Scientist: A tryptophan sits among aromatic and acidic neighbours at this site on immunity protein 70 of an Aureimonas polymorphic toxin system.

The target is: MIDGRMSLDGTSVEDRIEGSVYRARDEFETLDAIVTNGIRSWQFQGDDLIEFVRRCIYAMVDAGAKPFDGDIGGVAPNFYPTDRWGTTREDIADSLIAEWQRQGGGELPFWSYAFAFVEDYYPDGWPEPRR

The starting nanobody is: EVQLVESGGGLVQPGGSLRLSCAASDYTFRHLNLGWYRQAPGKGREFVAAIGVIGNTDYADSVKGRFTISRDNSKNTVYLQMNSLRAEDTAVYYCAAWWVSNLEPQYWGQGTQVTVSS

The predicted pose of the binder on its target:
């Protein structure tokens, strides 16, 4: 149970969870950033860390964000929404958390599992028809 | 409509450095790929550097190791740090931007002159 937990610099866990939505809207949010914040700022571990990560994913998906994939080796096309983790908040969270746990459940490599709003990157919609 | 304004050009000696800046008028800047192109007199516009929305970079072979592109989304600004400048770097430098779905630039700045005099 993580409710009401405060970071070392005085940020509530609830504010950080809501902040995931604002970060995704601002440009994108990543699972590596969320995990690192949970570990370093709230010192979460075990089930508390998993709960924190799940609630961030839920907040973002409930607000309309989607997981994105990208090709780090190029600039275009290199950042696009994906359904490969599922489409409900539960499927997305279960799939990503399971994959993260198989990697050890600790801090993730830079730029791991991004979330963003499709309309911010694809103003004409996704998938765009090839014409 | 995205409007791009370059600054930081000027006259510099060979081996010198300049830093170009390009400010955008619109918060959509952070959702765009960004780049720098240049055009020398009597030549076509050529690619210099690009930076993607996730921070990935690409450079023309002629500038690798000497030029560095970076972005600061909090300032809606893209930068080109140019070191070890050569006479052949003399050109008008253009800031460019494009949506991630595009393969080439959609929006262009007015350009800033860089002159490297021997």
């Amino acid at each position: 149970m993580i409710d009401g937990r405060m970071s070392l610099d005085g940020t509530s866990v609830e504010d950080r969870i809501e902040g995931s939505v604002y970060r995704a809207r601002d440009e994108f949010e990543t699972l590596d950033a969320i995990v690192t914040n949970g570990i370093r700022s709230w010192q979460f571990q075990g089930d508390d860390l998993i709960e924190f990560v799940r609630r961030c994913i839920y907040a973002m998906v409930d607000a309309g964000a989607k997981p994105f994939d990208g090709d780090i080796g190029g600039v275009a096309p290199n950042f696009y929404p994906t359904d490969r983790w599922g489409t409900t908040r539960e499927d997305i969270a279960d799939s990503l958390i399971a994959e993260w746990q198989r990697q050890g459940g600790g801090e993730l490599p830079f730029w791991s599992y991004a979330f963003a709003f499709v309309e911010d990157y694809y103003p004409d919609g996704w998938p765009e028809p090839r014409r | 409509e995205v409007q791009l304004v370059e600054s930081g050009g000027g006259l510099v000696q060979p081996g010198g450095s300049l830093r170009l800046s390009c400010a955008a008028s619109d918060y959509t800047f952070r959702h765009l790929n960004l780049g720098w192109y240049r055009q020398a007199p009597g030549k076509g516009r050529e690619f210099v550097a690009a930076i993607g929305v996730i921070g990935n970079t690409d450079y023309a072979d002629s500038v690798k190791g000497r030029f560095t592109i970076s972005r600061d989304n909090s300032k809606n600004t893209v930068y080109l740090q140019m070191n070890s400048l050569r006479a052949e770097d003399t050109a008008v430098y253009y800031c460019a931007a494009w949506w991630v779905s595009n393969l080439e630039p959609q929006y262009w700045g007015q350009g800033t002159q860089v002159t490297v005099s021997s």

Colleague: Every structure, gain and loss here is a computational estimate, not a measurement. Numbering runs sequentially along each chain, without an antibody scheme.

Scientist: In the binder, do H to Y at position 31, I to Y at 54 and L to Q at 103 disrupt association?

Colleague: Yes, predicted association weakens. Originally, H31 in CDR1 meets target D26, D120 and Y121; I54 in CDR2 nestles among target F28, I72, F79 and W111; and L103 in CDR3 touches target A76. Tyrosine may crowd the aromatic patch, but this design has no reliable placement, and no single mutation can be blamed.

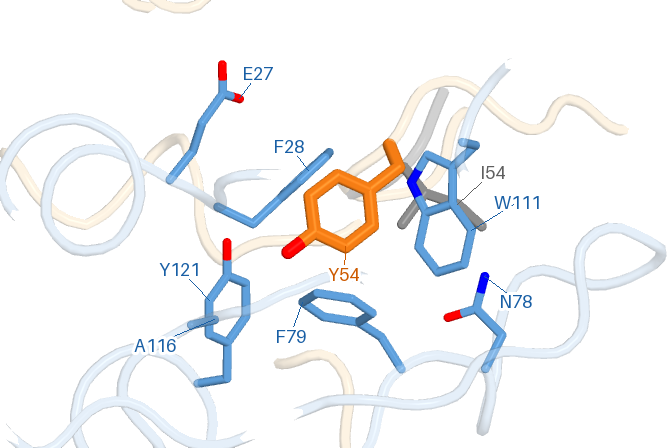
I to Y at position 54, overlaid on the earlier pose near target F28, F79 and W111, with the old side chain gray, the new orange and target residues blue. The close-ups each come from a single predicted structure, whose polar contacts are dashed; some don't hold up in repeat predictions, and the text doesn't count them.

Scientist: With only H to R at position 31, would binding suffer?

Colleague: Yes, predicted binding suffers. Histidine hydrogen-bonds to the backbone of target D26. Where the arginine design sits is uncertain, so contacts cannot explain the loss.

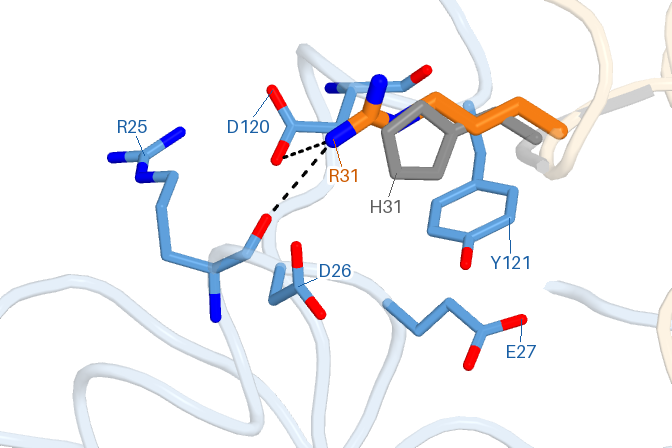
H to R at position 31, near target D26, D120 and Y121.

Scientist: With N to L at position 33, would the complex be more or less stable?

Colleague: Less stable, as modelled. N33 in CDR1 only grazes target N78, and the leucine design settles into no clear orientation, leaving the cause open.

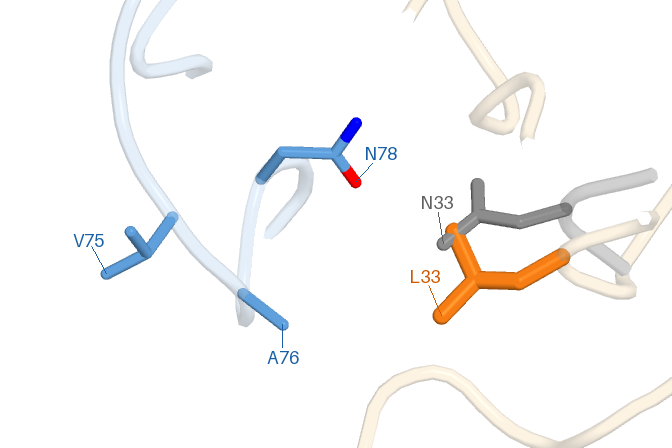
N to L at position 33, near target V75, A76 and N78.

Scientist: Do G to R at position 52, S to I at 101 and L to I at 103 disrupt association?

Colleague: Yes, it is predicted to weaken. Binder G52 has no lasting contact, S101 touches target Y122 and hydrogen-bonds to E128, and L103 meets target A76. Isoleucine lacks serine's hydroxyl, and arginine may not fit, but without a dependable structure these are guesses.

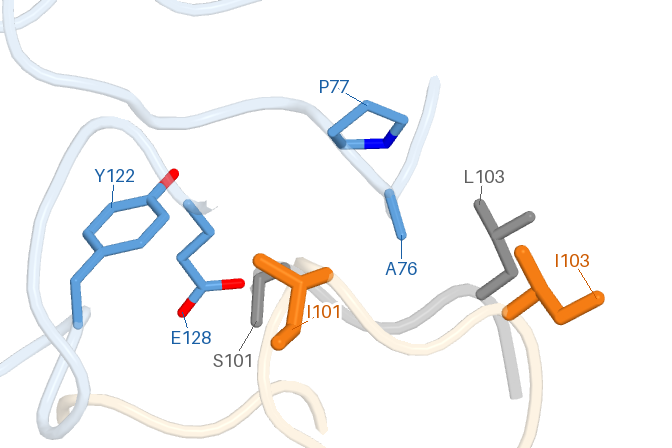
S to I at position 101 and L to I at 103, overlaid on the earlier pose near target A76, Y122 and E128.

Scientist: Would binding suffer with G to R at position 55 and N to S at 56?

Colleague: No, predicted binding improves, and this becomes the baseline. Where glycine had no steady partner, R55 forms a salt bridge with target E27 and lies against W111. Arginine's flat, charged tip suits an acid beside an aromatic ring. Binder S56 keeps the contact with target I72 and adds a hydrogen bond to the G74 backbone, so either mutation could contribute.

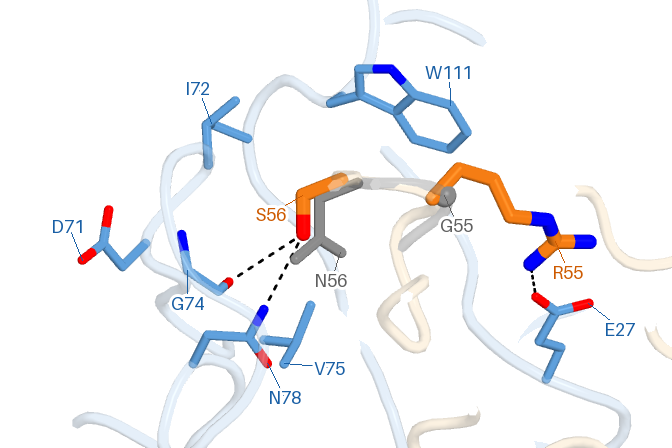
G to R at position 55 and N to S at 56, near target E27, I72, G74 and W111.

Scientist: On this baseline, does N to L at position 33 make the complex more or less stable?

Colleague: More stable, by prediction, so it stays. Asparagine's hydrogen bond to the target V75 backbone gives way to leucine packing against target I72 and N78. The backbones of binder V53 and I54 also gain bonds to target D71. Since this mutation hurt earlier, its value apparently depends on the altered CDR2.

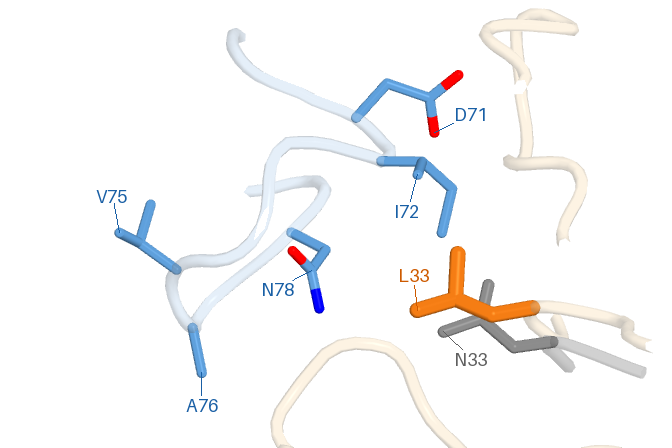
N to L at position 33, near target I72, V75 and N78.

Scientist: Do H to R at position 31, V to P at 100 and L to D at 103 disrupt association?

Colleague: No, computed association strengthens, and all three carry forward. R31 keeps histidine's packing, adding a salt bridge to target D120 and hydrogen bonds to Y121 and the backbones of R25, D26 and E27. Binder P100 gives up target Y121 and Y122 but retains F79 and bonds further with N78. Binder D103 touches target V75 as well as A76. Arginine's network looks valuable, yet it hurt the starting design, and the credit here cannot be divided.

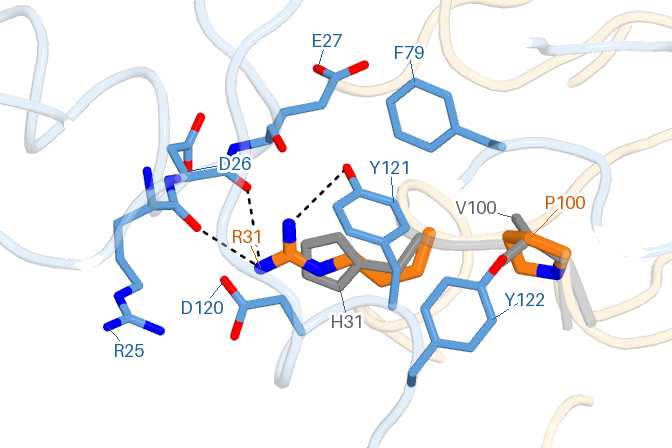
H to R at position 31 and V to P at 100, near target D26, F79, D120 and Y121.

Scientist: Would binding suffer with V to L at position 53?

Colleague: Yes, predicted binding drops sharply. Valine fits against target F28, F79 and Y121. Leucine loses F28, while binder I54 loses target F79, W99 loses target P123, and R31 loses its bond to target Y121. The extra bulk probably shifts the surrounding interface.

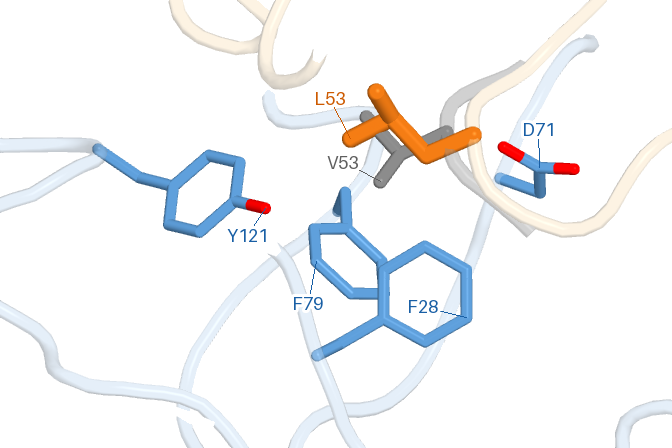
V to L at position 53, near target F28, F79 and Y121.

Scientist: With S to E at position 56 and D to I at 58, is the complex more or less stable?

Colleague: Less stable, in the model. Both new side chains touch target I72, which D58 only brushed, but binder positions 53, 54 and 56 lose their hydrogen bonds to target D71. That aspartate may repel glutamate, though neither mutation is isolated.

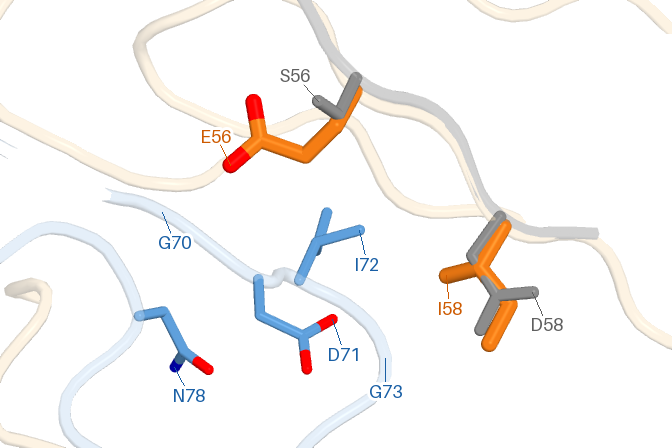
S to E at position 56 and D to I at 58, near target D71 and I72.

Scientist: Does R to V at position 31 disrupt association?

Colleague: Yes, severely, according to the prediction, and no convincing complex emerges. Valine has neither the charge to pair with target D120 nor the reach and donors to bond with the target backbone, which plausibly explains the loss.

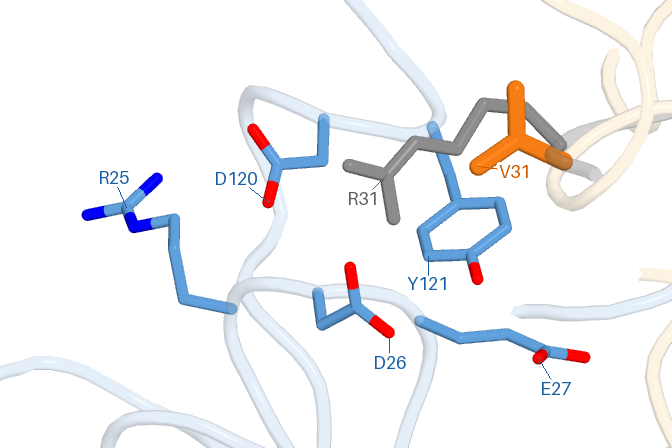
R to V at position 31, overlaid on the earlier pose near target R25, D26, E27 and D120.

Scientist: Would binding suffer with I to N at position 54?

Colleague: Yes, the expected loss is large. Isoleucine contacts target F28, D71, F79 and W111, whereas asparagine keeps only F79. The binder backbone from 53 to 55 also lets go of target D71. A polar amide seems poorly suited to this greasy patch.

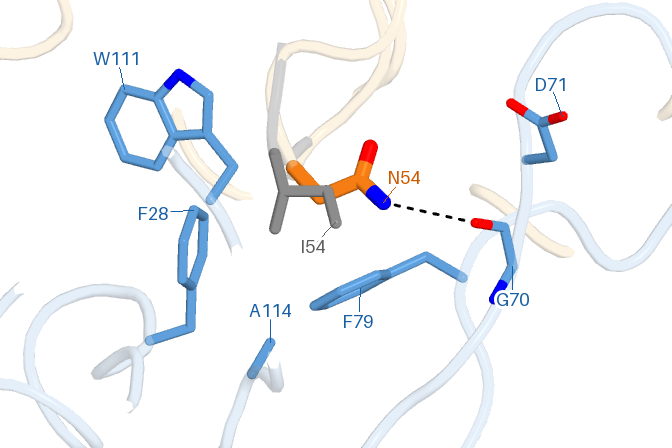
I to N at position 54, near target F28, D71, F79 and W111.

Scientist: And with I to G at position 54, is the complex more or less stable?

Colleague: Less stable than the baseline, though the computed loss is smaller than with asparagine. Glycine surrenders the packing but keeps the backbone bond to target D71, suggesting that both contribute.

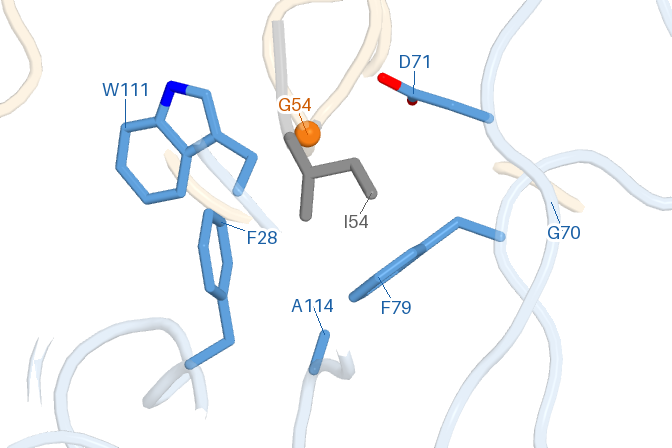
I to G at position 54, near target F28, D71, F79 and W111.

Scientist: Do I to F at position 51 and G to S at 52 disrupt association?

Colleague: Yes, modelled association falls steeply. Both original residues skim target I72, and G52 also skims target D71. Larger side chains might distort CDR2, but the design's placement is too uncertain to tell.

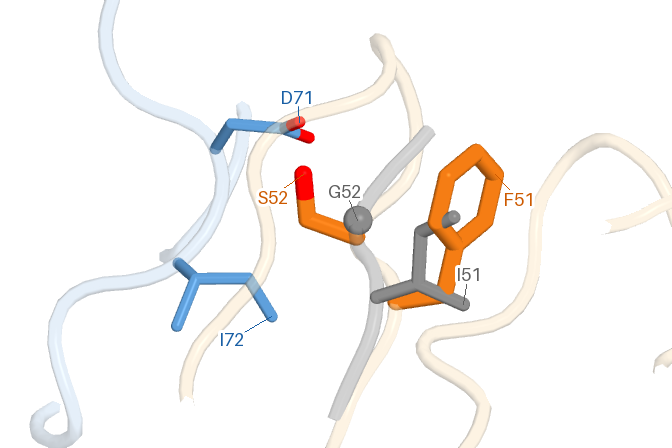
I to F at position 51 and G to S at 52, overlaid on the earlier pose near target D71 and I72.

Scientist: Would binding suffer with S to V at position 101 and D to M at 103?

Colleague: Yes, it is predicted to decline. Binder position 101 still meets target Y122, and 103 still meets target V75 and A76, so the contacts do not explain why.

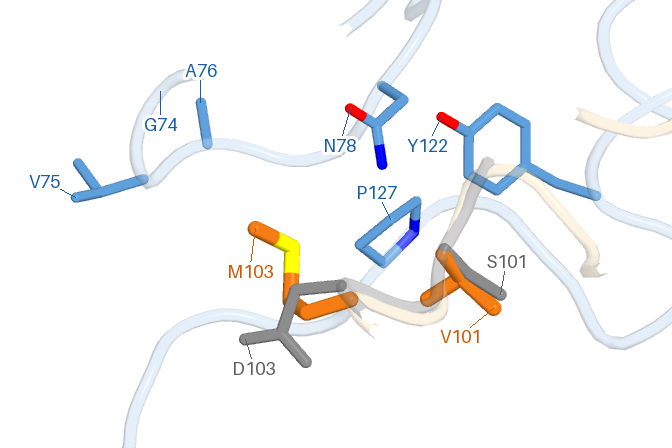
S to V at position 101 and D to M at 103, near target V75, A76 and Y122.

Scientist: Would L to R at position 33 and N to L at 102 make the complex more or less stable?

Colleague: Far less stable, by prediction, with no trustworthy arrangement. Binder L33 rests against target I72 and N78, where a long charged side chain may fit badly. Binder N102 bonds to target N78 through its backbone, which leucine could in principle preserve, but either mutation may be responsible.

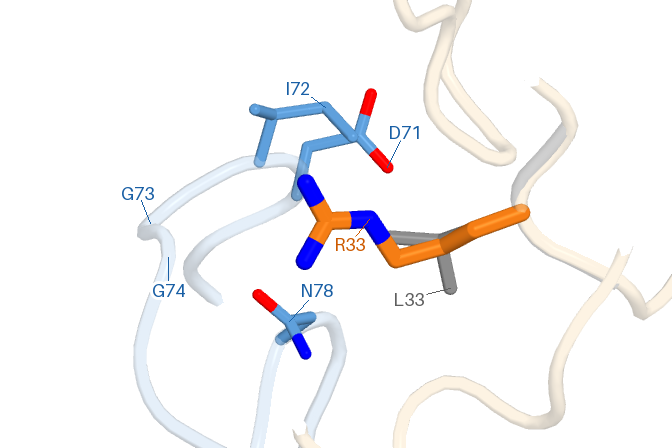
L to R at position 33, overlaid on the earlier pose near target I72 and N78.

Scientist: Does R to G at position 55 disrupt association?

Colleague: Yes, computed association weakens. The backbone bond to target D71 survives, but the E27 salt bridge and W111 packing disappear. This lone reversion suggests that the arginine side chain itself contributes.

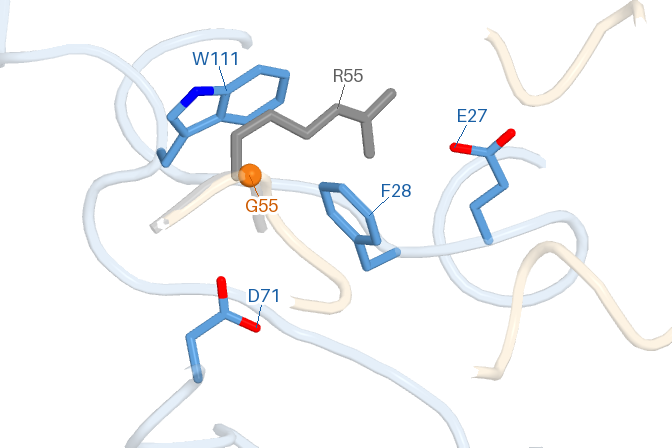
R to G at position 55, near target E27, D71 and W111.

Scientist: Which design comes out best overall?

Colleague: The one carrying R31, L33, R55, S56, P100 and D103. Its predicted binding is far better than the starting design's, with moderate confidence in the interface.

Its sequence is: EVQLVESGGGLVQPGGSLRLSCAASDYTFRRLLLGWYRQAPGKGREFVAAIGVIRSTDYADSVKGRFTISRDNSKNTVYLQMNSLRAEDTAVYYCAAWWPSNDEPQYWGQGTQVTVSS

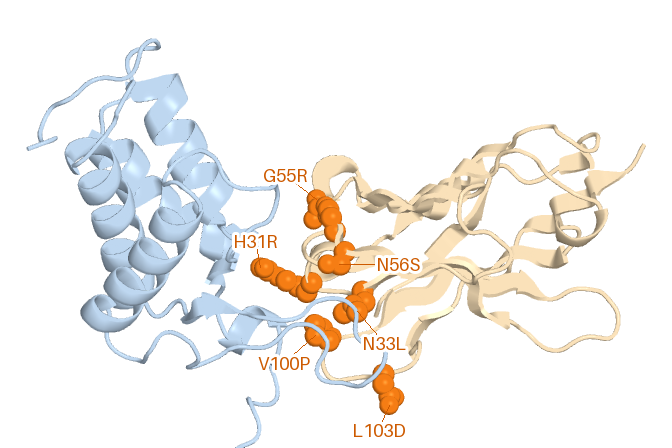
The final complex, with the target pale blue, the binder pale orange and side chains that differ from the start as orange spheres.

Scientist: So what does this target want from a binder?

Colleague: The predictions favor a closely fitted CDR2: valine at 53 and isoleucine at 54 against the target's aromatic patch, arginine at 55 beside target E27 and W111, and serine at 56 joining the loop's backbone in bonding to target D71. With that loop in place, they favor leucine at 33 against target I72, and arginine at 31 reaching target D120, alongside a CDR3 carrying P100 and D103 whose backbone engages target N78.

They disfavor extra bulk across binder positions 51 to 53, a polar or absent side chain at 54, and trading the arginines for small residues. Less certainly, because those mutations come in pairs, they also disfavor an acid at 56, a positive charge at 33 and greasier residues at 101 and 103.